Mutating a nanobody against a DNA-binding protein from Bacillaceae

The target, a DNA-binding protein from Bacillaceae: MEYEEFQNRINEFKQLEMTIPRYYEYIDDDIELTPNDIASIFQKDVKRVRCWFNPGLKHGALPSIDPTRHRCTGRQLKEWLFKRDLRSLMKDKKFMELR

The starting nanobody, numbered sequentially along the chain: QVQLVESGGGLVQAGDSLRLSCAASGRTLRFQTIGWFRQALGKEREFVAVINGLGGNTYYTDSVKGRFTISRDNAKNTVYLQMNSLKPEDTAVYYCARAKRLSTDDPDRVEEYKYWGQGTQVTVSS

Co-folded model of the target and the binder:
């Protein structure tokens, strides 16, 4: 399942009472975020968040729109998070039944 | 996308108070940097006030400092502009807007904002 399909069907998942991270709903696709912004939203150490942009990161780095200072769009962040969340979602029997 | 709707405008006398509201349909304003701008007839849109989404810091243009207060109510998903001691020169269409970035160094620049409301008219008679 691709990110765009997941986002379009998020209400179906909620009707099945699946636990869906709320950031898919409240972070707009086109908002720009810095590592400090992300750290504040997710209540994480900013040093941990900066590692998400590391090119050698397992399963791919969080893209940056600024070559000198790390910054991403809400869509880039959510797509990156979705690649990590998908493995957990694929284990949920209710999610597989929607396919 | 984000659709912003201003309300609370009207015709008042100098010295009166008025509270403007900025609400979003279908989207939370939590974490968003929301600014108020105004445009008088025949003039360019000018900055009035901003509230940062993270930390809630506020900034005002000099002509409204001490008279206007911007605030956020997350439970109502609304940003307010409380306008006290209104003057005829405050007469304008007031717009709320959401910034392109969650954090910006230039919150008083129109180009830093992507989504705009339709505006609400405030008219202050002498």
């Amino acid at each position: 399942m691709e990110y765009e399909e997941f986002q379009n069907r998020i209400n179906e998942f909620k009707q099945l009472e699946m636990t869906i991270p709320r950031y898919y709903e409240y972070i707009d696709d086109d908002i720009e975020l810095t590592p400090n912004d992300i750290a504040s939203i997710f209540q994480k150490d900013v040093k941990r968040v900066r590692c998400w942009f590391n090119p050698g990161l397992k399963h791919g780095a969080l893209p940056s729109i600024d070559p000198t200072r790390h910054r991403c769009t809400g869509r880039q962040l959510k797509e990156w998070l979705f690649k990590r969340d998908l493995r957990s979602l694929m284990k949920d029997k209710k999610f597989m039944e929607l396919r | 996308q984000v659709q912003l709707v201003e309300s609370g405008g009207g015709l008042v006398q100098a010295g009166d108070s008025l509270r403007l509201s900025c609400a979003a349909s279908g989207r939370t304003l939590r974490f968003q940097t929301i600014g108020w701008f105004r445009q008088a007839l025949g003039k360019e849109r000018e900055f009035v006030a901003v509230i940062n989404g993270l930390g809630g810091n506020t900034y005002y243009t000099d002509s409204v400092k001490g008279r206007f207060t911007i605030s956020r109510d997350n439970a109502k998903n609304t940003v307010y502009l409380q306008m006290n001691s209104l003057k005829p020169e405050d007469t304008a269409v007031y717009y709320c807007a959401r910034a392109k970035r969650l954090s910006t160094d230039d919150p008083d620049r129109v180009e830093e904002y992507k989504y705009w409301g339709q505006g609400t008219q405030v008219t202050v008679s002498s």

All structures and binding outcomes here were computed rather than measured.

The first variant was R98T/L102G, in CDR3. The binder's Arg98 had formed salt bridges with target Asp28 and Asp30. Its Leu102 had rested against target Ile31, Leu33, Asp37 and Ile41, with a backbone hydrogen bond to Glu32. Carrying R98T/L102G, the binder was predicted to interact far more weakly than the starting design, which remained the incumbent. No reliable bound arrangement emerged. Threonine has no charge and glycine no side chain, so the loop probably lost both electrostatic and hydrophobic support.

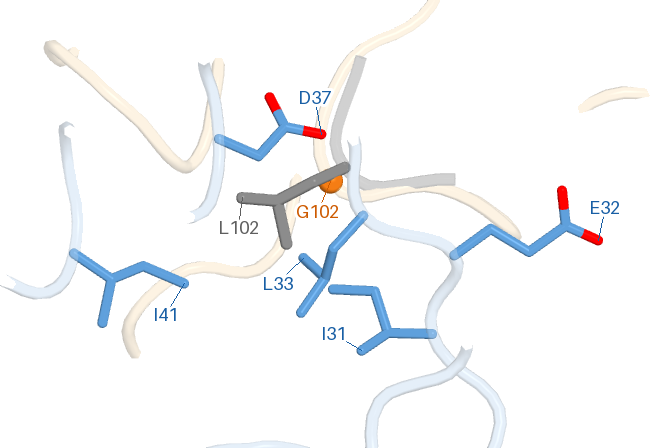
L102G beside target Ile31, Glu32, Leu33, Asp37 and Ile41, with the old side chain gray, the new one orange and the target's residues blue. Dashes in these pictures mark polar contacts in a single prediction; the text counts only contacts that most of the models share.

R30Y/F31I changed CDR1, where Arg30 had made no lasting contact and Phe31 had touched target Tyr26 and Ile41. With these mutations, predicted binding improved, and the variant became the incumbent. Both new side chains lay against target Tyr26, although Ile31 of the binder did not reach Ile41. Setting a ring beside the target's tyrosine may have helped, but neither mutation was tested alone.

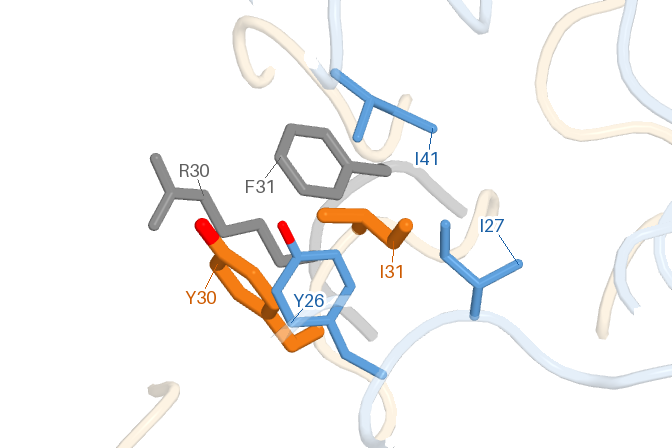
R30Y/F31I with target Tyr26, Ile27 and Ile41.

T28L/Q32A also lay in CDR1. Thr28 had touched target Tyr26, and Gln32 had hydrogen-bonded to that residue's backbone. The binder bearing T28L/Q32A engaged the target more tightly than the incumbent in the prediction, and both mutations were kept. Leu28 stayed against Tyr26, while Ala32 gave up the hydrogen bond and only grazed target Ile31. Leucine offers an aromatic ring more nonpolar surface than threonine does, which may have outweighed the lost bond.

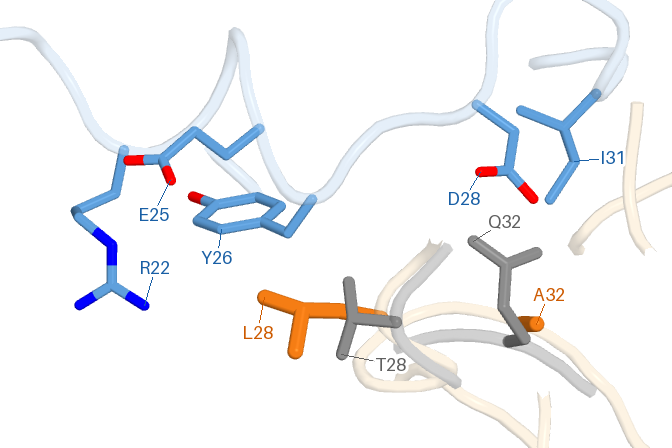
T28L/Q32A with target Arg22, Glu25, Tyr26, Asp28 and Ile31.

L28R/R101I replaced the leucine beside target Tyr26 and a CDR3 arginine that had formed a salt bridge with target Glu32 while lying against the like-charged target Arg71. In this variant, the modelled association was far weaker than in the incumbent, and it was discarded. Arg28 still touched Tyr26, and Ile101 still touched Glu32 and Arg71, but the salt bridge was gone. Relieving the repulsion from Arg71 apparently could not make up for losing that bridge, placing a charge beside Tyr26, or both.

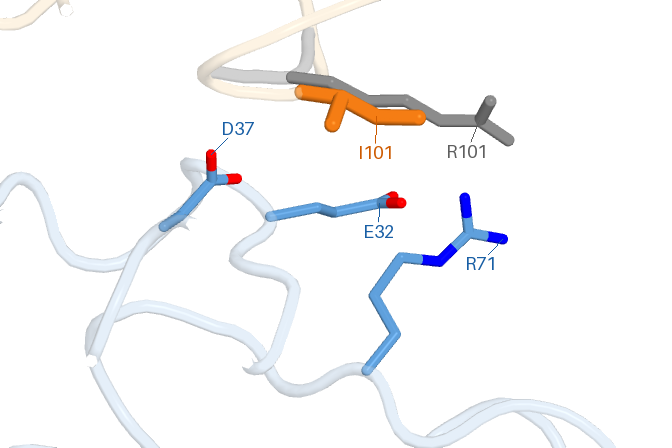
R101I with target Glu32, Asp37 and Arg71.

L54F/S103K altered the CDR2 leucine that had leaned on target Asp37 and Ser40, and the CDR3 serine that had hydrogen-bonded to Asp37. Predicted binding after L54F/S103K was much weaker, so the incumbent stood. The complex could not be modelled with confidence. Lysine might seem a natural partner for aspartate, but both replacements were larger and may have crowded this part of the target's helix.

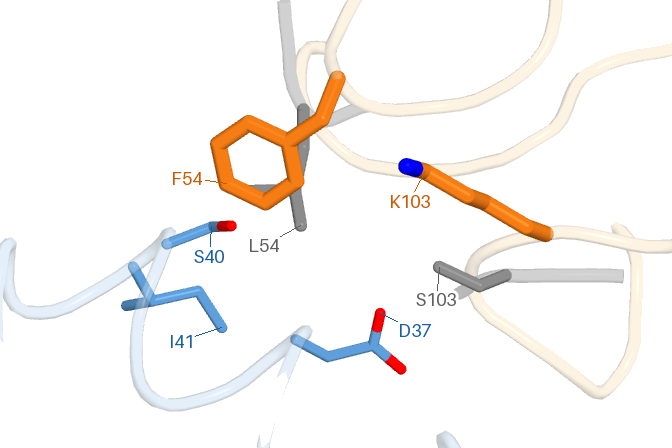
L54F/S103K with target Asp37, Ser40 and Ile41.

In K100Y/Y115K, two CDR3 residues traded identities. Lys100 had made a backbone hydrogen bond with target Glu32, and Tyr115 had lain against target Asp30 and hydrogen-bonded to it. Carrying these mutations, the binder formed a far weaker predicted interaction than the incumbent, and neither was kept. Tyr100 preserved the backbone bond and Lys115 gained a salt bridge to Asp30. However, the binder's Arg101 no longer nestled against target Glu32 and Arg71, and its Ser103 lost the bond to target Asp37. The new charge pair seems to have come with a disturbance of the wider loop.

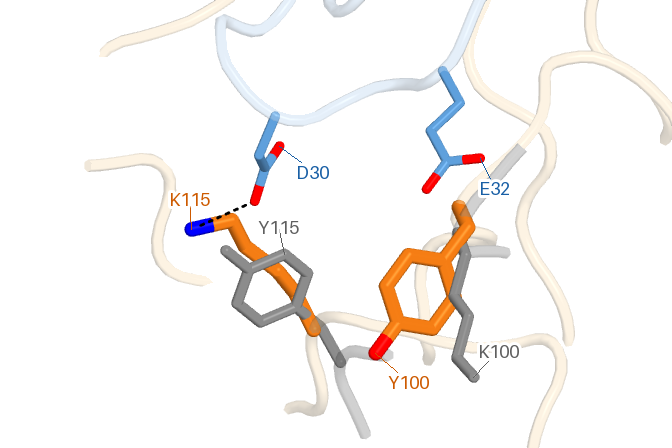
K100Y/Y115K with target Asp30 and Glu32.

Y30R/K100R put arginines in place of the tyrosine touching target Tyr26 and the lysine whose backbone bonded to target Glu32. If these mutations were made, binding would probably be about unchanged, so the incumbent stayed. Arg100 kept the backbone bond and added side-chain contact and a salt bridge with Glu32. Arg30 touched Tyr26 but sat near the positive target Arg22. A gain at one site may have cancelled a loss at the other, or both may have mattered little.

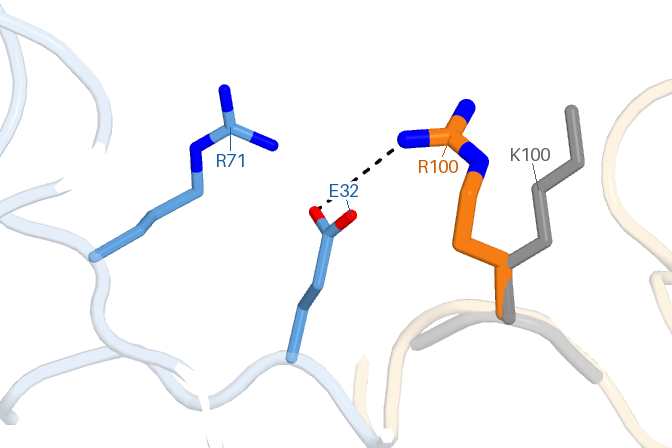
K100R with target Glu32 and Arg71.

L28Y/L102F exchanged two leucines for aromatic residues. Leu28 had touched target Tyr26, while Leu102 in the incumbent met target Ile31, Leu33 and Asp37 and bonded to the Glu32 backbone. The binder bearing L28Y/L102F was predicted to engage less tightly than the incumbent and was set aside. Phe102 kept those contacts and reached target Ile41, but Tyr28 left Tyr26 for target Asp28, and the binder's Leu54 lost touch with Asp37. The rings may have gained their new contacts at the expense of better ones.

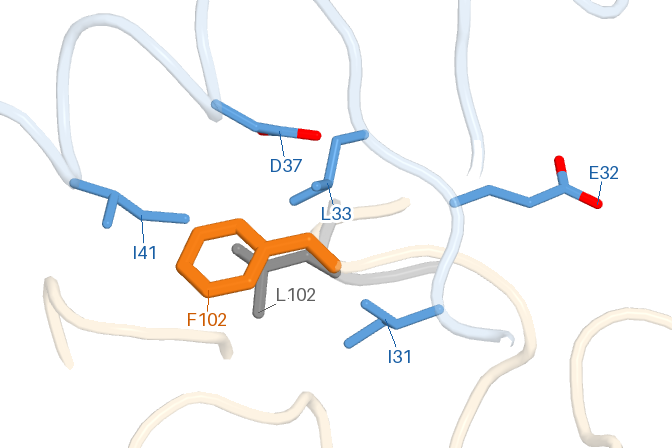
L102F with target Ile31, Glu32, Leu33, Asp37 and Ile41.

L54N/R101Y replaced the leucine against target Asp37 and Ser40 and the arginine that lay between target Glu32 and Arg71. In this variant, the computed association was far weaker than in the incumbent, which was retained. No dependable pose was found. Tyrosine cannot form a salt bridge with Glu32, and asparagine offers little nonpolar surface, so either mutation could have been responsible.

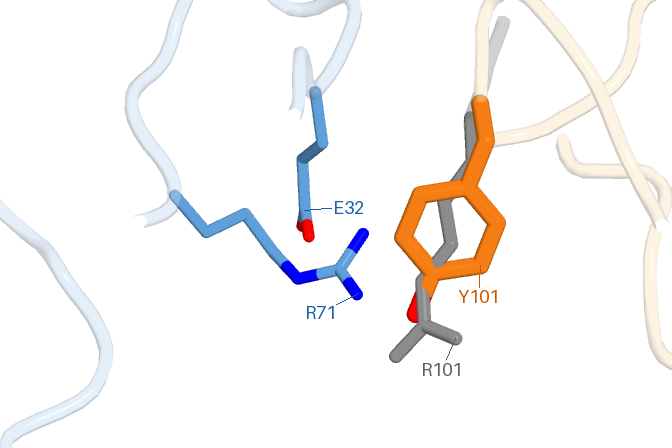
R101Y with target Glu32 and Arg71.

R27W/L102H changed both CDR1 and CDR3. Arg27 had lain against target Asp28 in a salt bridge, with target Lys78 nearby, and Leu102 had covered the patch around target Ile31 and Leu33. Predicted binding after R27W/L102H was far weaker, and the mutations were dropped. The binder's placement was too uncertain to assign contacts. Plausibly, tryptophan left Asp28 without one of its positive partners, while polar histidine suited the nonpolar patch poorly.

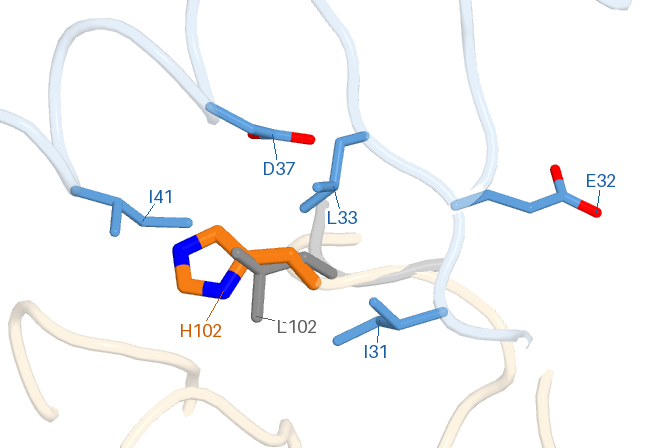
L102H with target Ile31, Glu32, Leu33, Asp37 and Ile41.

Y30W/I31L returned to CDR1, where Tyr30 had touched target Tyr26 and the binder's Ile31 had settled against target Tyr26 and Ile27. Carrying Y30W/I31L, the binder formed a stronger predicted interaction than the incumbent and took its place. Both positions kept their partners, while Trp30 also reached target Arg22 and Leu31 reached target Ile41. Elsewhere, the binder's Leu28 gained contact with target Glu25, and its Arg101 no longer pressed against target Arg71. The broader ring and differently branched side chain probably fitted the surface around Tyr26 more closely.

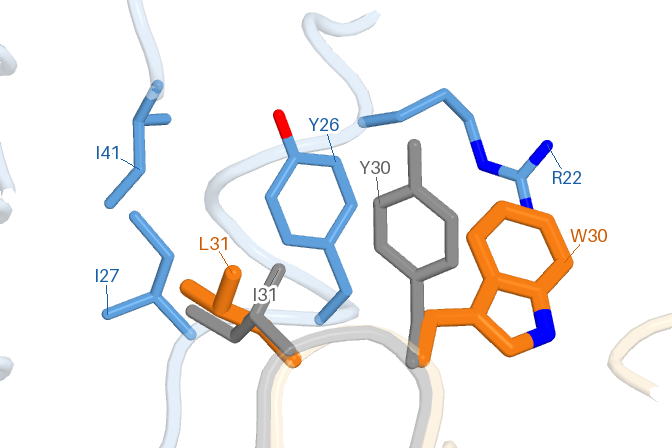
Y30W/I31L with target Arg22, Tyr26, Ile27 and Ile41.

L102W/Y115Q altered the leucine on target Ile31, Leu33 and Asp37, along with the tyrosine hydrogen-bonded to target Asp30. If these mutations were made, binding would probably be severely compromised, so they were not adopted. The prediction gave no trustworthy complex. Tryptophan may be too bulky beside a backbone that pairs with target Glu32, and glutamine, though able to hydrogen-bond, lacks a ring to lay against Asp30.

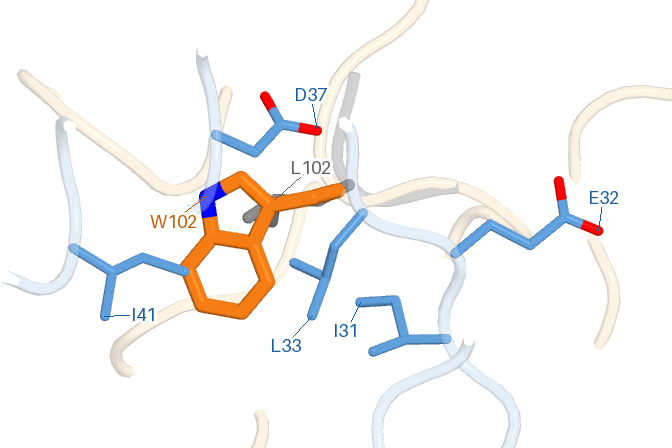
L102W with target Ile31, Glu32, Leu33, Asp37 and Ile41.

K100T/R101K changed the neighbors that had held target Glu32, Lys100 through its backbone and Arg101 through a salt bridge. The binder bearing K100T/R101K was expected to engage far less tightly than the incumbent, which stayed. No clear binding mode appeared. Keeping a positive charge at position 101 was not enough in this pairing. Arginine's flat, branched head may matter, or threonine may have disturbed the backbone at position 100.

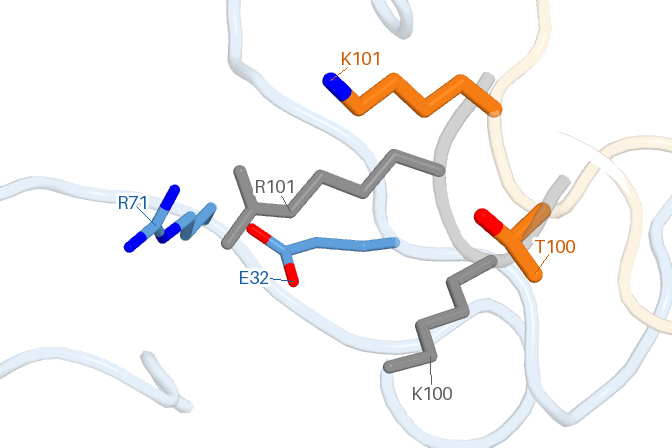
K100T/R101K with target Glu32 and Arg71.

L28R/L54F combined two mutations previously tried with other partners. Leu28 had touched target Glu25 and Tyr26, and Leu54 had touched target Asp37 and Ser40. In this variant, the predicted association was much weaker than in the incumbent, and it was rejected. Arg28 retained only Tyr26, and Phe54 shifted to target Ser40 and Ile41. The binder's Arg27 lost a hydrogen bond to the Glu25 backbone, its Trp30 lost target Arg22, and its Leu31 lost target Ile27. These losses suggest that CDR1 as a whole was seated less well.

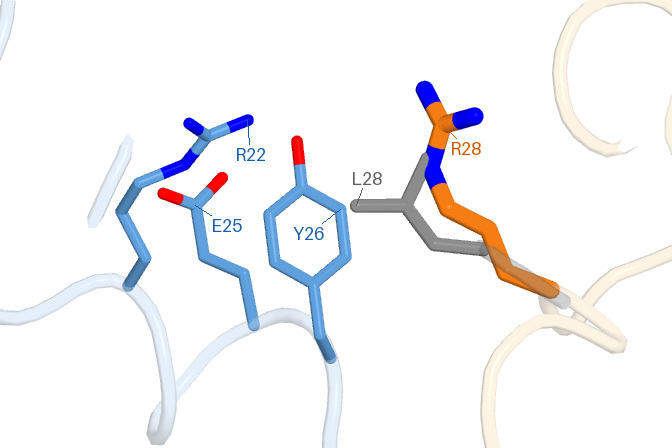
L28R with target Arg22, Glu25 and Tyr26.

K100I/L102Y replaced the two residues whose backbones had bonded to target Glu32, with Leu102 also covering target Ile31, Leu33 and Asp37. Predicted binding after K100I/L102Y was far weaker, leaving the incumbent in place. The binder could not be positioned reliably. Isoleucine, like threonine, branches close to the backbone and might have strained the loop, while tyrosine brought bulk and a hydroxyl to a largely nonpolar site.

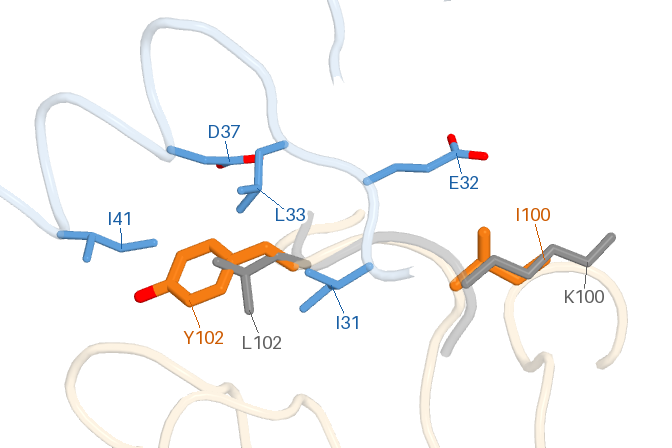
K100I/L102Y with target Ile31, Glu32, Leu33, Asp37 and Ile41.

W30Y/G53L changed the tryptophan against target Arg22 and Tyr26, and a CDR2 glycine that had made no persistent contact. Carrying W30Y/G53L, the binder formed a predicted interaction that roughly matched the incumbent's, and the incumbent was kept. Tyr30 touched only Tyr26, and Leu53 found no steady partner. The binder's Leu54 gained target Ile41, while its Leu28 lost target Glu25 and its Leu31 lost Tyr26. The contacts do not readily explain why these losses cost so little.

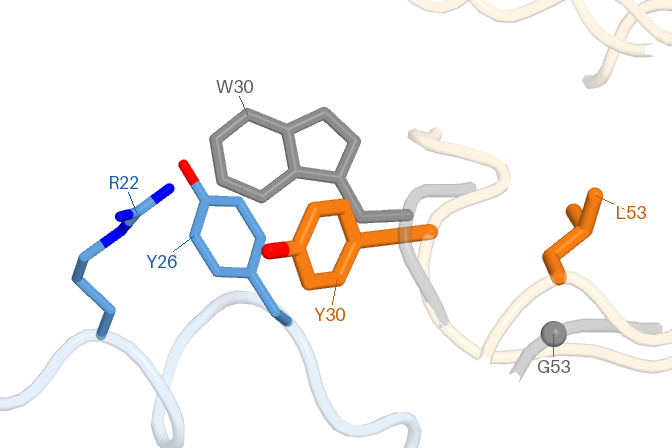
W30Y/G53L with target Arg22 and Tyr26.

The best design overall was therefore the one reached with Y30W/I31L, which differed from the start by T28L/R30W/F31L/Q32A, all in CDR1. It was predicted to bind far better than the starting nanobody, with moderate confidence in the modelled interface.

Its sequence: QVQLVESGGGLVQAGDSLRLSCAASGRLLWLATIGWFRQALGKEREFVAVINGLGGNTYYTDSVKGRFTISRDNAKNTVYLQMNSLKPEDTAVYYCARAKRLSTDDPDRVEEYKYWGQGTQVTVSS

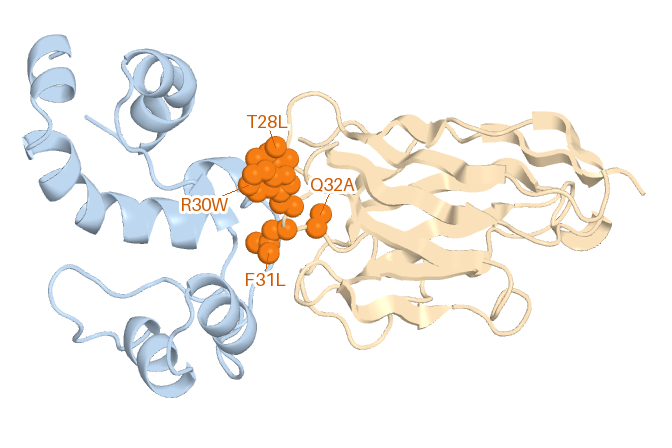
The final complex, with the target pale blue, the binder pale orange and the side chains that differ from the start shown as orange spheres.

The predictions favored a nonpolar CDR1 surface around target Tyr26, with leucine at binder positions 28 and 31, alanine at 32, and tryptophan at 30, where tyrosine also seemed acceptable. They favored retaining Arg27 and Arg98 for target Asp28, with Arg98, Lys114 and Tyr115 meeting target Asp30. Target Glu32 was best served by backbone bonds from binder positions 100 and 102, with lysine or arginine at 100 and arginine at 101. The binder's Leu102 suited the patch at target Ile31 and Leu33, and its Leu54 and small Ser103 suited the helix at target Asp37.

The predictions disfavored variants that removed the binder's salt-bridging arginines, placed arginine or tyrosine at 28, put uncharged residues at 100, or replaced Leu54, Leu102, Ser103 or Tyr115. Because every mutation came with a partner, these preferences are inferences from pairs, and they are strongest where several substitutions pointed the same way, as at position 102.